# Antibody substitutions at a helix and loop of a DUF1797 protein

## The site

A binder at this site has to cover a helix that mixes greasy and polar side chains, while also meeting the exposed backbone of the stretch that follows. The target is a DUF1797 domain-containing protein from Neobacillus, and the binder is an antibody Fv. All structures and changes in binding described here are computed, and none is measured.

Target sequence: MSLAYTQILFETMRYFNHTEIYSTFKEEDQTPILSVCFKNNQYEITYHKTQNIELYDKLESVLTIIHGL

Starting design: VH: QVQLQESGPGLVKPSETLSLTCAVSGYPVKYLAALGWIRQPPGKGLEWIGSIYPLGHTYYNPSLKSRVTISVDTSKNQFSLKLSSVTAADTAVYYCAGFNLPRDRGFNWGQGTLVTVSS VL: QSVLTQPPSVSAAPGQKVTISCSGSSSNIGSFYVSWYQQLPGTAPKLLIYDNNKRASGIPDRFSGSKSGTSATLGITGLQTGDEADYYCGTEDSSKTYVFGGGTKLEIK

In silico complex, binder last:
């Protein structure tokens, strides 16, 4: 998924937050790595292996994590 | 500049399926934050039919939900509406619309196409 | 009945100003950004105002929008005969739907 599309996706999550749009990011073998959604005025990242949850206010923080994968 | 254009039959018989396509030009359809269908019966107001969001998240007007399907074909840069089991009450101008979030944050509308349901 | 309530019509003379109201609830106007659309006779709606009070590209500054509580207002100053149209408010609703007002016909007399 390109940087440009990922940015549109995350901005859409924030603007249309009532729709509960989410995305799951996966390895090439389709193994889930993490999921991203926007709720309670924050981006929520759920790591599938550990089930850890991280919360971020800024879109840029989430973009950095996604493109660091 | 995003441009949207509806196409499909202008006359549909009662009980059949209304099928419309929206061709998007000047912008990739996958980058629009929402893709919607809105209708307007002659002389009446606007009625939202449904919208599809990135990754296929789709929501419909509850009054129409059982009869409506909205889908996207990114390879053709198009999205579509199917409305089943139509009656005379479904006669309206049908608009497609795209929501371009980075710019004017609202619906950018096609020109509309009249669909008449008549036997 | 539309979810958002607008007056059916308003009228004013050329050069005057008018406001058009849009009344909703906490589930829509109270929670989400309001847009305003102009529909000239025989044409598709066109976006005038987004994010409550921002003008769309190419819209003159005599069009303005505001929101207070669960109500929104479109203002038009320096009225011209070309402003004769139907005006609709629209916004998201917490039910995951999009809702429109019933429309207001502006007559220039």
């Amino acid at each position: 998924m390109s940087l440009a599309y990922t940015q549109i996706l995350f901005e859409t999550m924030r603007y249309f937050n009532h729709t509960e749009i989410y995305s799951t990011f996966k390895e090439e073998d389709q193994t889930p790595i993490l999921s991203v959604c926007f709720k309670n005025n924050q981006y929520e990242i759920t790591y599938h292996k550990t089930q850890n949850i991280e919360l971020y206010d800024k879109l840029e923080s989430v973009l950095t994590i996604i493109h660091g994968l | 500049q995003v441009q949207l254009q509806e196409s499909g039959p202008g006359l549909v018989k009662p009980s059949e399926t209304l099928s419309l396509t929206c061709a998007v030009s000047g912008y990739p359809v996958k980058y629009l934050a929402a893709l919607g269908w809105i209708r307007q019966p002659p002389g009446k107001g606007l009625e939202w039919i449904g919208s599809i969001y990135p990754l296929g998240h789709t929501y419909y007007n509850p009054s129409l939900k059982s009869r409506v399907t909205i889908s996207v074909d990114t390879s053709k840069n198009q999205f579509s509406l199917k409305l089943s089991s139509v009656t005379a009450a479904d006669t309206a101008v049908y608009y497609c619309a795209g929501f371009n979030l980075p710019r004017d944050r609202g619906f950018n509308w096609g020109q509309g196409t009249l669909v008449t349901v008549s036997s | 009945q539309s979810v958002l309530t607008q007056p059916p019509s308003v009228s004013a003379a050329p050069g005057q100003k008018v406001t058009i109201s849009c009344s909703g609830s906490s589930s829509n106007i109270g929670s989400f950004y309001v847009s305003w659309y102009q529909q000239l006779p025989g044409t598709a709606p066109k976006l005038l105002i987004y994010d409550n009070n921002k003008r769309a590209s190419g819209i003159p500054d005599r069009f303005s929008g505001s929101k207070s509580g669960t109500s929104a207002t479109l203002g038009i100053t320096g009225l011209q005969t070309g402003d004769e149209a139907d005006y609709y408010c629209g916004t998201e609703d917490s039910s995951k739907t999009y809702v429109f007002g019933g429309g207001t016909k502006l007559e220039i007399k």

Numbering runs sequentially along each chain, without an antibody numbering scheme. Heavy-chain and light-chain residues belong to the binder. Each step is compared with the working design, the best so far.

## The helix and its rim

Step 1 combines heavy-chain Pro54→Val with light-chain Asp51→Gln and Glu92→Asp, and the computed result is about flat for binding. Valine extends proline's contact with target Thr12 to Tyr5 and Leu9, and light-chain Asp92 trades packing on target Phe16 for a hydrogen bond to His18. Light-chain Gln51, however, loses the hydrogen bond to target Tyr15. Gains and losses may cancel, and the starting design stays.

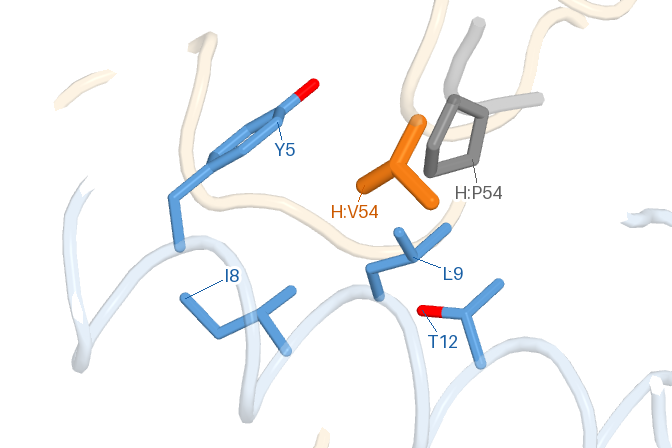
Heavy-chain Pro54→Val beside target Tyr5, Ile8, Leu9 and Thr12, with the old side chain gray, the new one orange and target residues blue. Throughout, dashed lines are the polar contacts of just the one model drawn; the text goes by what most predictions agree on, which may be fewer bonds.

In step 2, heavy-chain Leu101→Lys with light-chain Asp93→Thr and Lys96→Glu is predicted to disfavor binding strongly. No reliable complex emerges. In the working design, heavy-chain Leu101 lies against target Glu11, Thr12 and Tyr15, and light-chain Lys96 forms a salt bridge with target Glu20. Burying a charge at the former position and reversing one at the latter could both be costly.

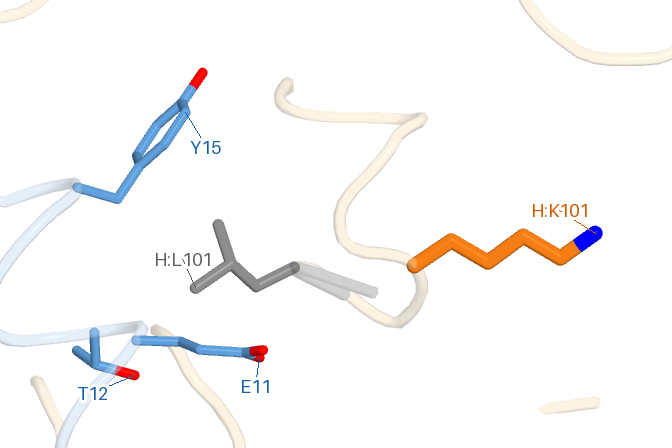
Heavy-chain Leu101→Lys, overlaid on the earlier pose, with target Glu11, Thr12 and Tyr15.

Step 3, heavy-chain Tyr59→Trp and Phe99→Leu, is modelled as probably looser than the working design. Tryptophan still touches target Thr19 but lacks the hydroxyl that bonded to its backbone. Leucine keeps target Phe16 but no longer reaches Tyr15. Either loss could account for the result.

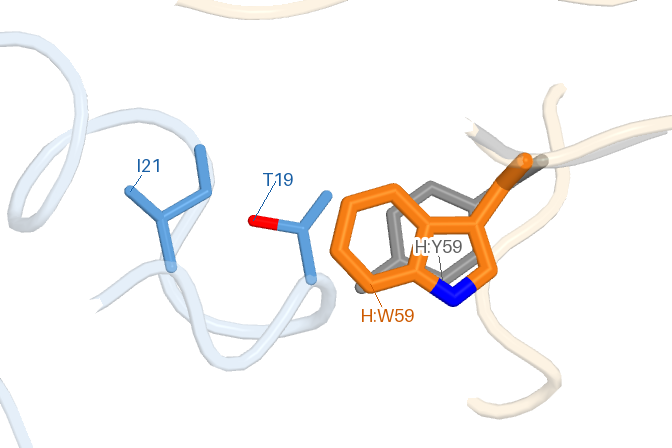
Heavy-chain Tyr59→Trp near target Thr19 and Ile21.

## Around target Tyr15, Phe16 and His18

Step 4 introduces heavy-chain Gly56→Arg with light-chain Glu92→Ile and Ser94→Asn, and predicted binding surpasses that of the working design. Glutamate lay against target Phe16 and His18, whereas isoleucine meets Tyr15 and Phe16, a plausible match of hydrocarbon to aromatic rings. The new arginine and asparagine make no steady contact with the target, but their share cannot be separated out. All three are carried forward.

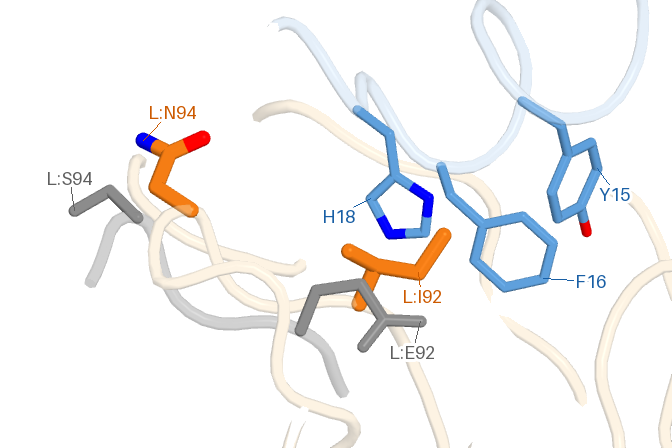
Light-chain Glu92→Ile and Ser94→Asn with target Tyr15, Phe16 and His18.

When step 5 adds heavy-chain Pro54→Val and light-chain Ile92→Asp, predicted affinity roughly holds. Valine adds a backbone hydrogen bond to target Tyr5 and packing on Ile21, while heavy-chain Arg56 bonds to target Tyr5 and Ser23. Heavy-chain Leu55 meanwhile gives up its own bond to target Tyr5 and its contact with Leu9. Aspartate exchanges target Tyr15 for His18. Contacts seem mostly redistributed, and neither substitution is kept.

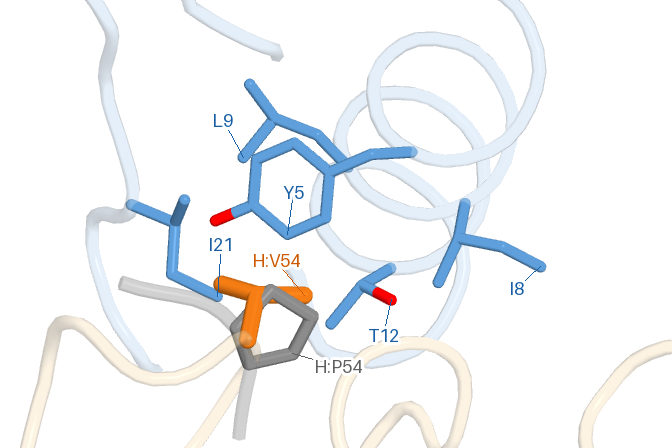
Heavy-chain Pro54→Val among target Tyr5, Ile8, Leu9, Thr12 and Ile21.

Step 6, heavy-chain His57→Arg and Phe99→Met with light-chain Lys96→Thr, computes as strongly negative for binding. The original residues touch target Ile21, Tyr15 and Phe16, and Asn17 and His18, respectively. The variant has no dependable pose, so the cost of exchanging two rings for flexible chains is only a conjecture.

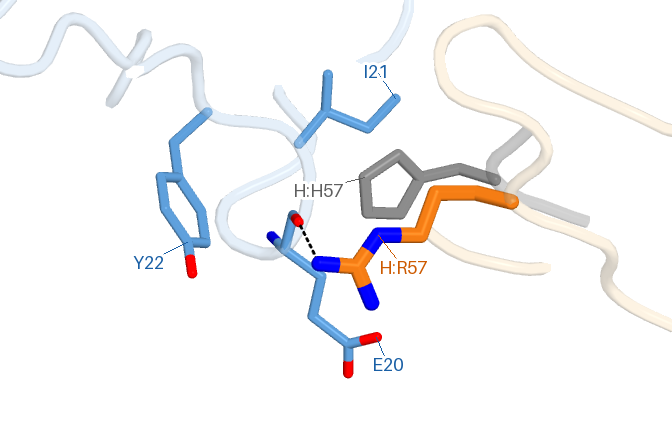
Heavy-chain His57→Arg near target Glu20, Ile21 and Tyr22.

In step 7, heavy-chain Tyr53→Arg and Phe99→Val are predicted to disfavor binding heavily. Both original rings rest on target Phe16, with the tyrosine also touching His18 and the phenylalanine Tyr15. The model cannot place this variant with confidence. A charged chain and a short branch probably cover this aromatic patch poorly.

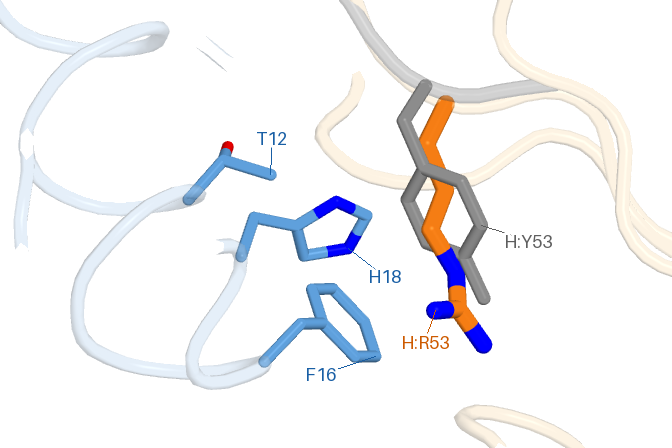
Heavy-chain Tyr53→Arg with target Thr12, Phe16 and His18.

Step 8, heavy-chain Tyr53→Lys with light-chain Tyr33→Leu and Ile92→Pro, is modelled as much looser. The pose is again uncertain. All three original side chains touch target Tyr15 or Phe16, so lost packing is a likely cause, although proline could also distort its loop.

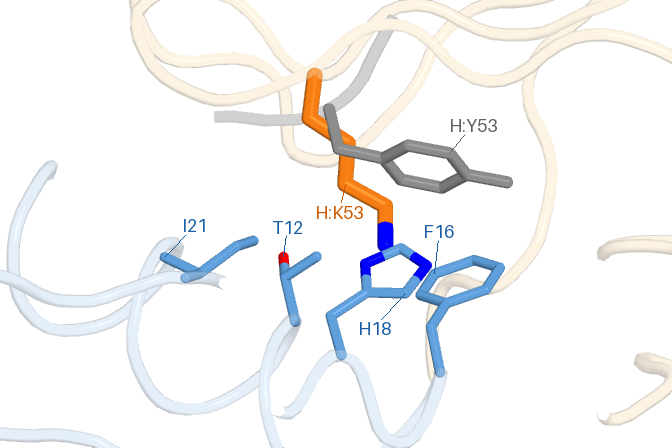
Heavy-chain Tyr53→Lys, overlaid on the earlier pose, with target Thr12, Phe16, His18 and Ile21.

## Along the helix face

Step 9 makes heavy-chain Leu101→Asn and Pro102→Trp, and predicted binding trails that of the working design. The two positions swap partners. Tryptophan takes over target Glu11, Thr12 and Tyr15 and bonds to Thr12, while asparagine meets Ile8, formerly touched by proline. Heavy-chain Ala33 loses target Thr12, and heavy-chain Tyr53 and Tyr59 lose His18. The new hydrogen bond apparently does not repay this rearrangement.

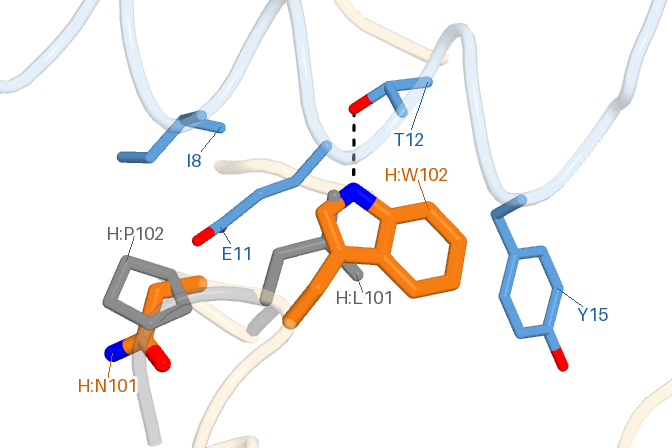
Heavy-chain Leu101→Asn and Pro102→Trp with target Ile8, Glu11, Thr12 and Tyr15, the old binder overlaid on the new pose.

When step 10 brings in heavy-chain Leu55→Arg and Arg105→His with light-chain Ile92→Leu, predicted affinity falls sharply. The original leucine touches target Leu9 and Ser23 and bonds through its backbone to Tyr5, and the other two positions touch Tyr15. Arginine may be too long and polar for the leucine's place, but no trustworthy pose is available to show it.

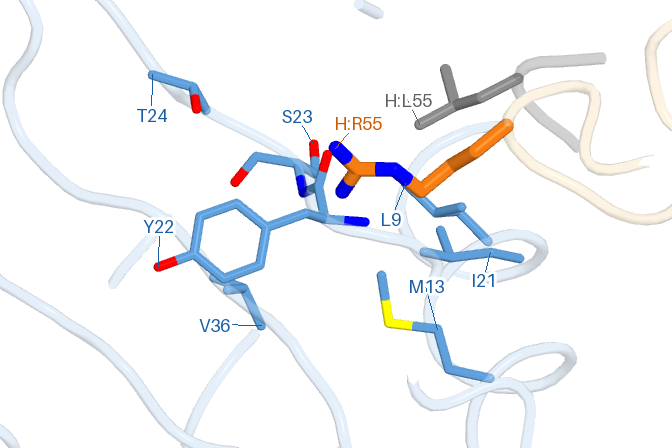
Heavy-chain Leu55→Arg, overlaid on the earlier pose, near target Leu9, Ile21, Tyr22 and Ser23.

Step 11, heavy-chain Tyr31→Pro and Ala33→Val, computes as strongly negative for binding and leaves the complex poorly defined. Tyrosine covers target Ala4 and Tyr5, and alanine sits against Thr12. Proline would remove that cover and constrain the loop, while valine may crowd the helix.

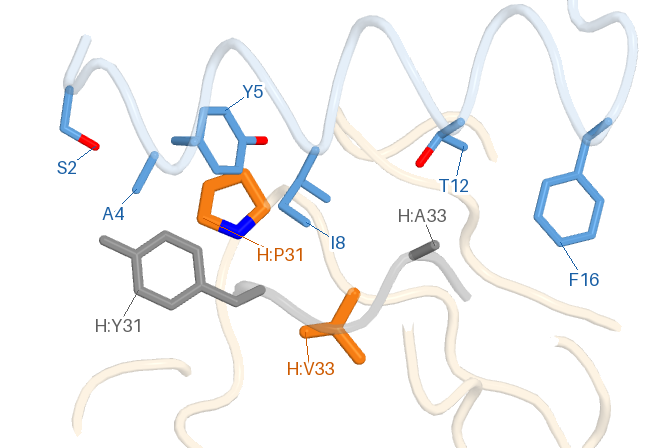
Heavy-chain Tyr31→Pro and Ala33→Val, overlaid on the earlier pose, with target Ala4, Tyr5, Ile8, Thr12 and Phe16.

In step 12, heavy-chain Leu55→Ile with light-chain Phe32→Tyr is predicted to disfavor binding. Isoleucine keeps target Leu9 and gains Ile21, but loses Ser23 and the backbone bond to Tyr5. Tyrosine only grazes target Asn17, which phenylalanine lay against. A new bond from heavy-chain His57 to the backbone of target Glu20 appears not to compensate.

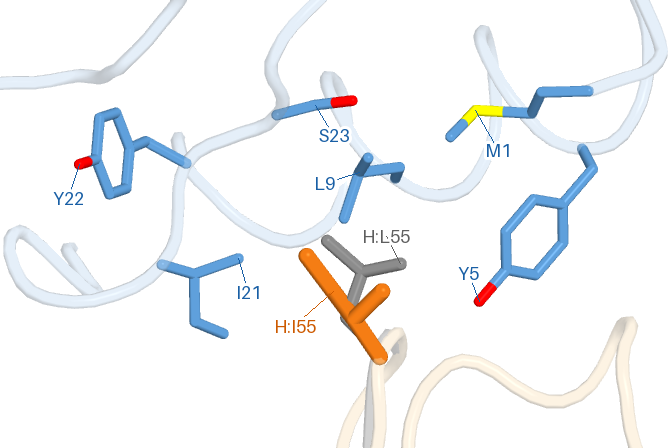
Heavy-chain Leu55→Ile near target Tyr5, Leu9, Ile21 and Ser23.

## The edge from target His18 to Tyr22

Step 13, heavy-chain His57→Tyr with light-chain Ile92→Asp, is modelled as probably tighter than the working design. Tyrosine keeps target Ile21 and adds a hydrogen bond to the Tyr22 backbone. Aspartate leaves target Tyr15, keeps Phe16 and bonds to His18, while heavy-chain Tyr59 regains its bond to the target Thr19 backbone. Satisfying these polar groups plausibly helps. The same aspartate gave no net gain in step 5, with a different partner, so the credit stays with the pair. Both are carried forward.

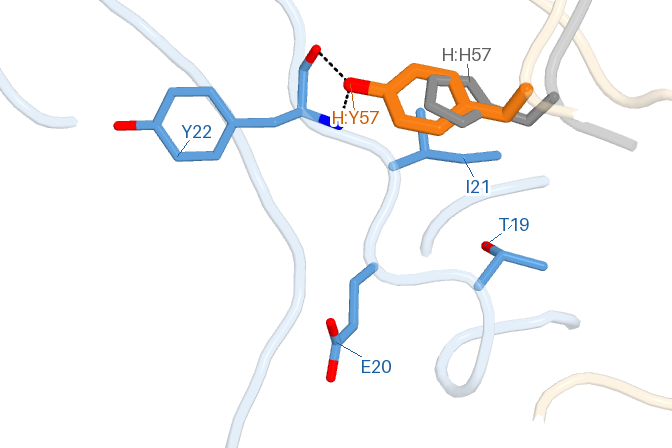
Heavy-chain His57→Tyr beside target Thr19, Glu20, Ile21 and Tyr22.

Step 14 tests light-chain Phe32→Tyr alone, and predicted binding surpasses that of the working design. Either ring rests on target His18. Heavy-chain Ala33 gains target Phe16, but light-chain Asp92 loses its bond to His18 and light-chain Lys96 its contact there, so the contacts do not clearly explain the gain. The tyrosine is kept. Its poorer showing in step 12 may reflect the accompanying isoleucine or the different background.

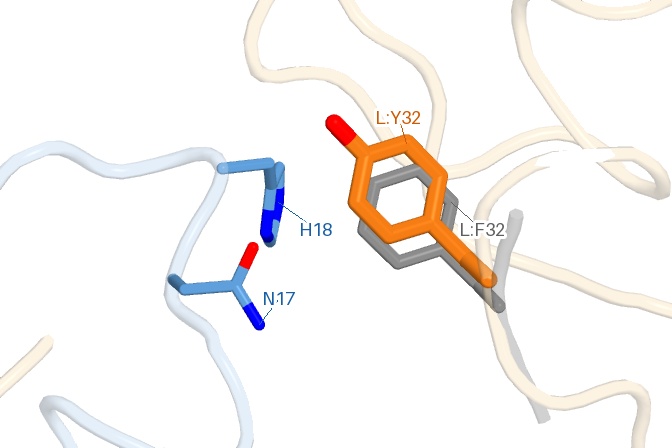
Light-chain Phe32→Tyr with target Asn17 and His18.

When step 15 introduces heavy-chain Phe99→Asn and light-chain Tyr32→Val, predicted affinity drops steeply. The substitutions remove rings from target Tyr15 and Phe16 and from His18, and no convincing pose remains. Every replacement of heavy-chain Phe99 so far accompanies a predicted loss, although none is tested alone.

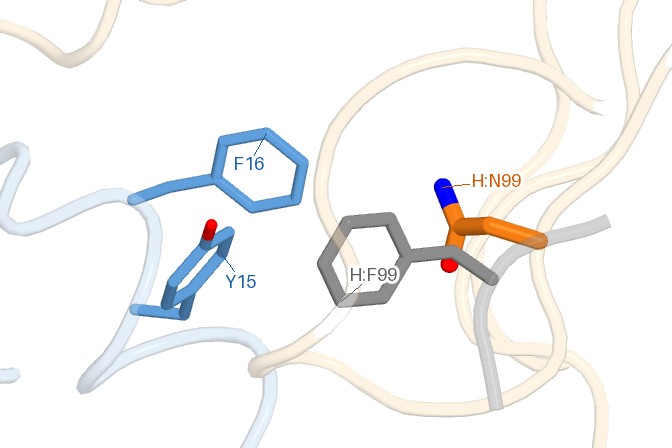
Heavy-chain Phe99→Asn with target Tyr15 and Phe16.

## Beside target Tyr5 and Leu9

Step 16, heavy-chain Pro54→Phe alone, computes as strongly negative for binding. Proline touches only target Thr12, whereas the ring also reaches Tyr5, Ile8 and Leu9. Yet heavy-chain Leu55 loses target Leu9 and its bond to Tyr5, and heavy-chain Tyr31 loses target Ala4. The bulky ring probably displaces its neighbors, so broader contact need not mean a better fit.

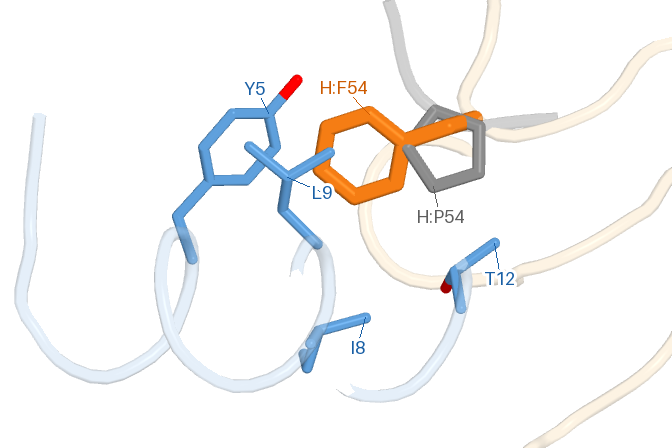
Heavy-chain Pro54→Phe against target Tyr5, Ile8, Leu9 and Thr12.

In step 17, heavy-chain Pro54→Val and Leu55→Val are predicted to favor binding. Heavy-chain Val54 covers the same helix residues as phenylalanine did and takes over the backbone bond to target Tyr5. Heavy-chain Val55 withdraws from target Leu9 and Ser23 and just brushes Tyr5. Light-chain Asp92 regains its bond to target His18, while heavy-chain Tyr57 loses its bond to target Tyr22. Because Pro54→Val came with no net gain in steps 1 and 5, beside leucine, the smaller neighbor may be what lets it settle. Both are kept.

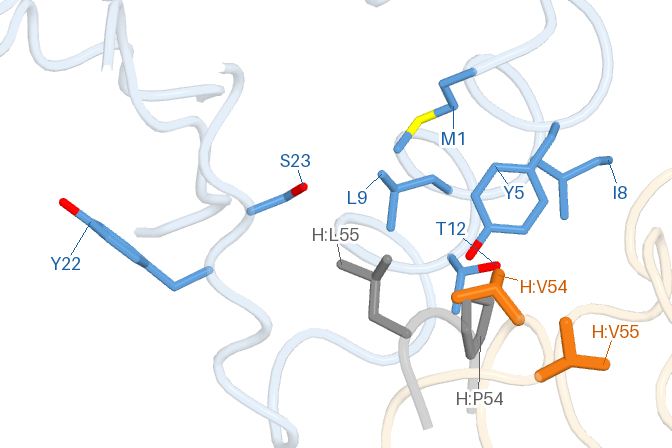
Heavy-chain Pro54→Val and Leu55→Val with target Tyr5, Ile8, Leu9, Thr12 and Ser23.

## What the target wants from a binder

The step 17 design is the best overall, with a confidently modelled interface and predicted binding far better than at the start. It carries heavy-chain Val54, Val55, Arg56 and Tyr57, and light-chain Tyr32, Asp92 and Asn94.

Final design: VH: QVQLQESGPGLVKPSETLSLTCAVSGYPVKYLAALGWIRQPPGKGLEWIGSIYVVRYTYYNPSLKSRVTISVDTSKNQFSLKLSSVTAADTAVYYCAGFNLPRDRGFNWGQGTLVTVSS VL: QSVLTQPPSVSAAPGQKVTISCSGSSSNIGSYYVSWYQQLPGTAPKLLIYDNNKRASGIPDRFSGSKSGTSATLGITGLQTGDEADYYCGTDDNSKTYVFGGGTKLEIK

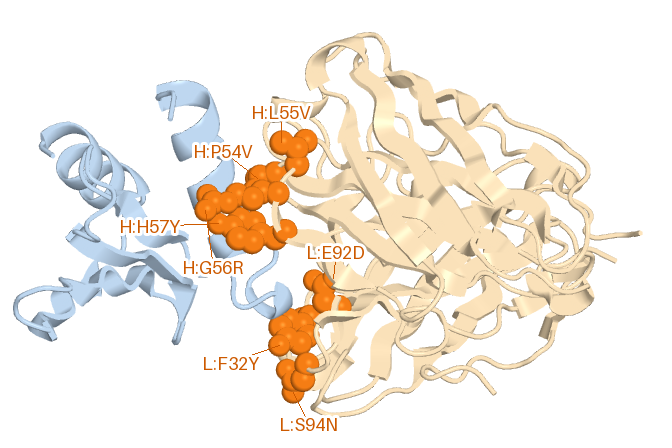
The final complex, with the target pale blue, the binder pale orange and side chains that differ from the start as orange spheres.

Along the target helix from Ala4 to Thr12, the predictions favor close nonpolar packing from heavy-chain Tyr31, a small Ala33, Leu101 and compact valines at 54 and 55. Around target Tyr15 and Phe16, they favor keeping the rings of heavy-chain Tyr53 and Phe99 and light-chain Tyr33.

At the rim, they favor rings and hydrogen-bonding groups. Heavy-chain Tyr57 covers target Ile21, and heavy-chain Tyr59 bonds to the target Thr19 backbone. Light-chain Asp51 bonds to target Tyr15, light-chain Tyr32 and Asp92 meet target His18, and light-chain Lys96 pairs with target Glu20.

The predictions argue against phenylalanine at heavy-chain 54. Less firmly, since these substitutions come only in combinations, they also disfavor removing the central rings, placing positive charges at heavy-chain 53, 55, 57 or 101, and giving up the lysine at light-chain 96.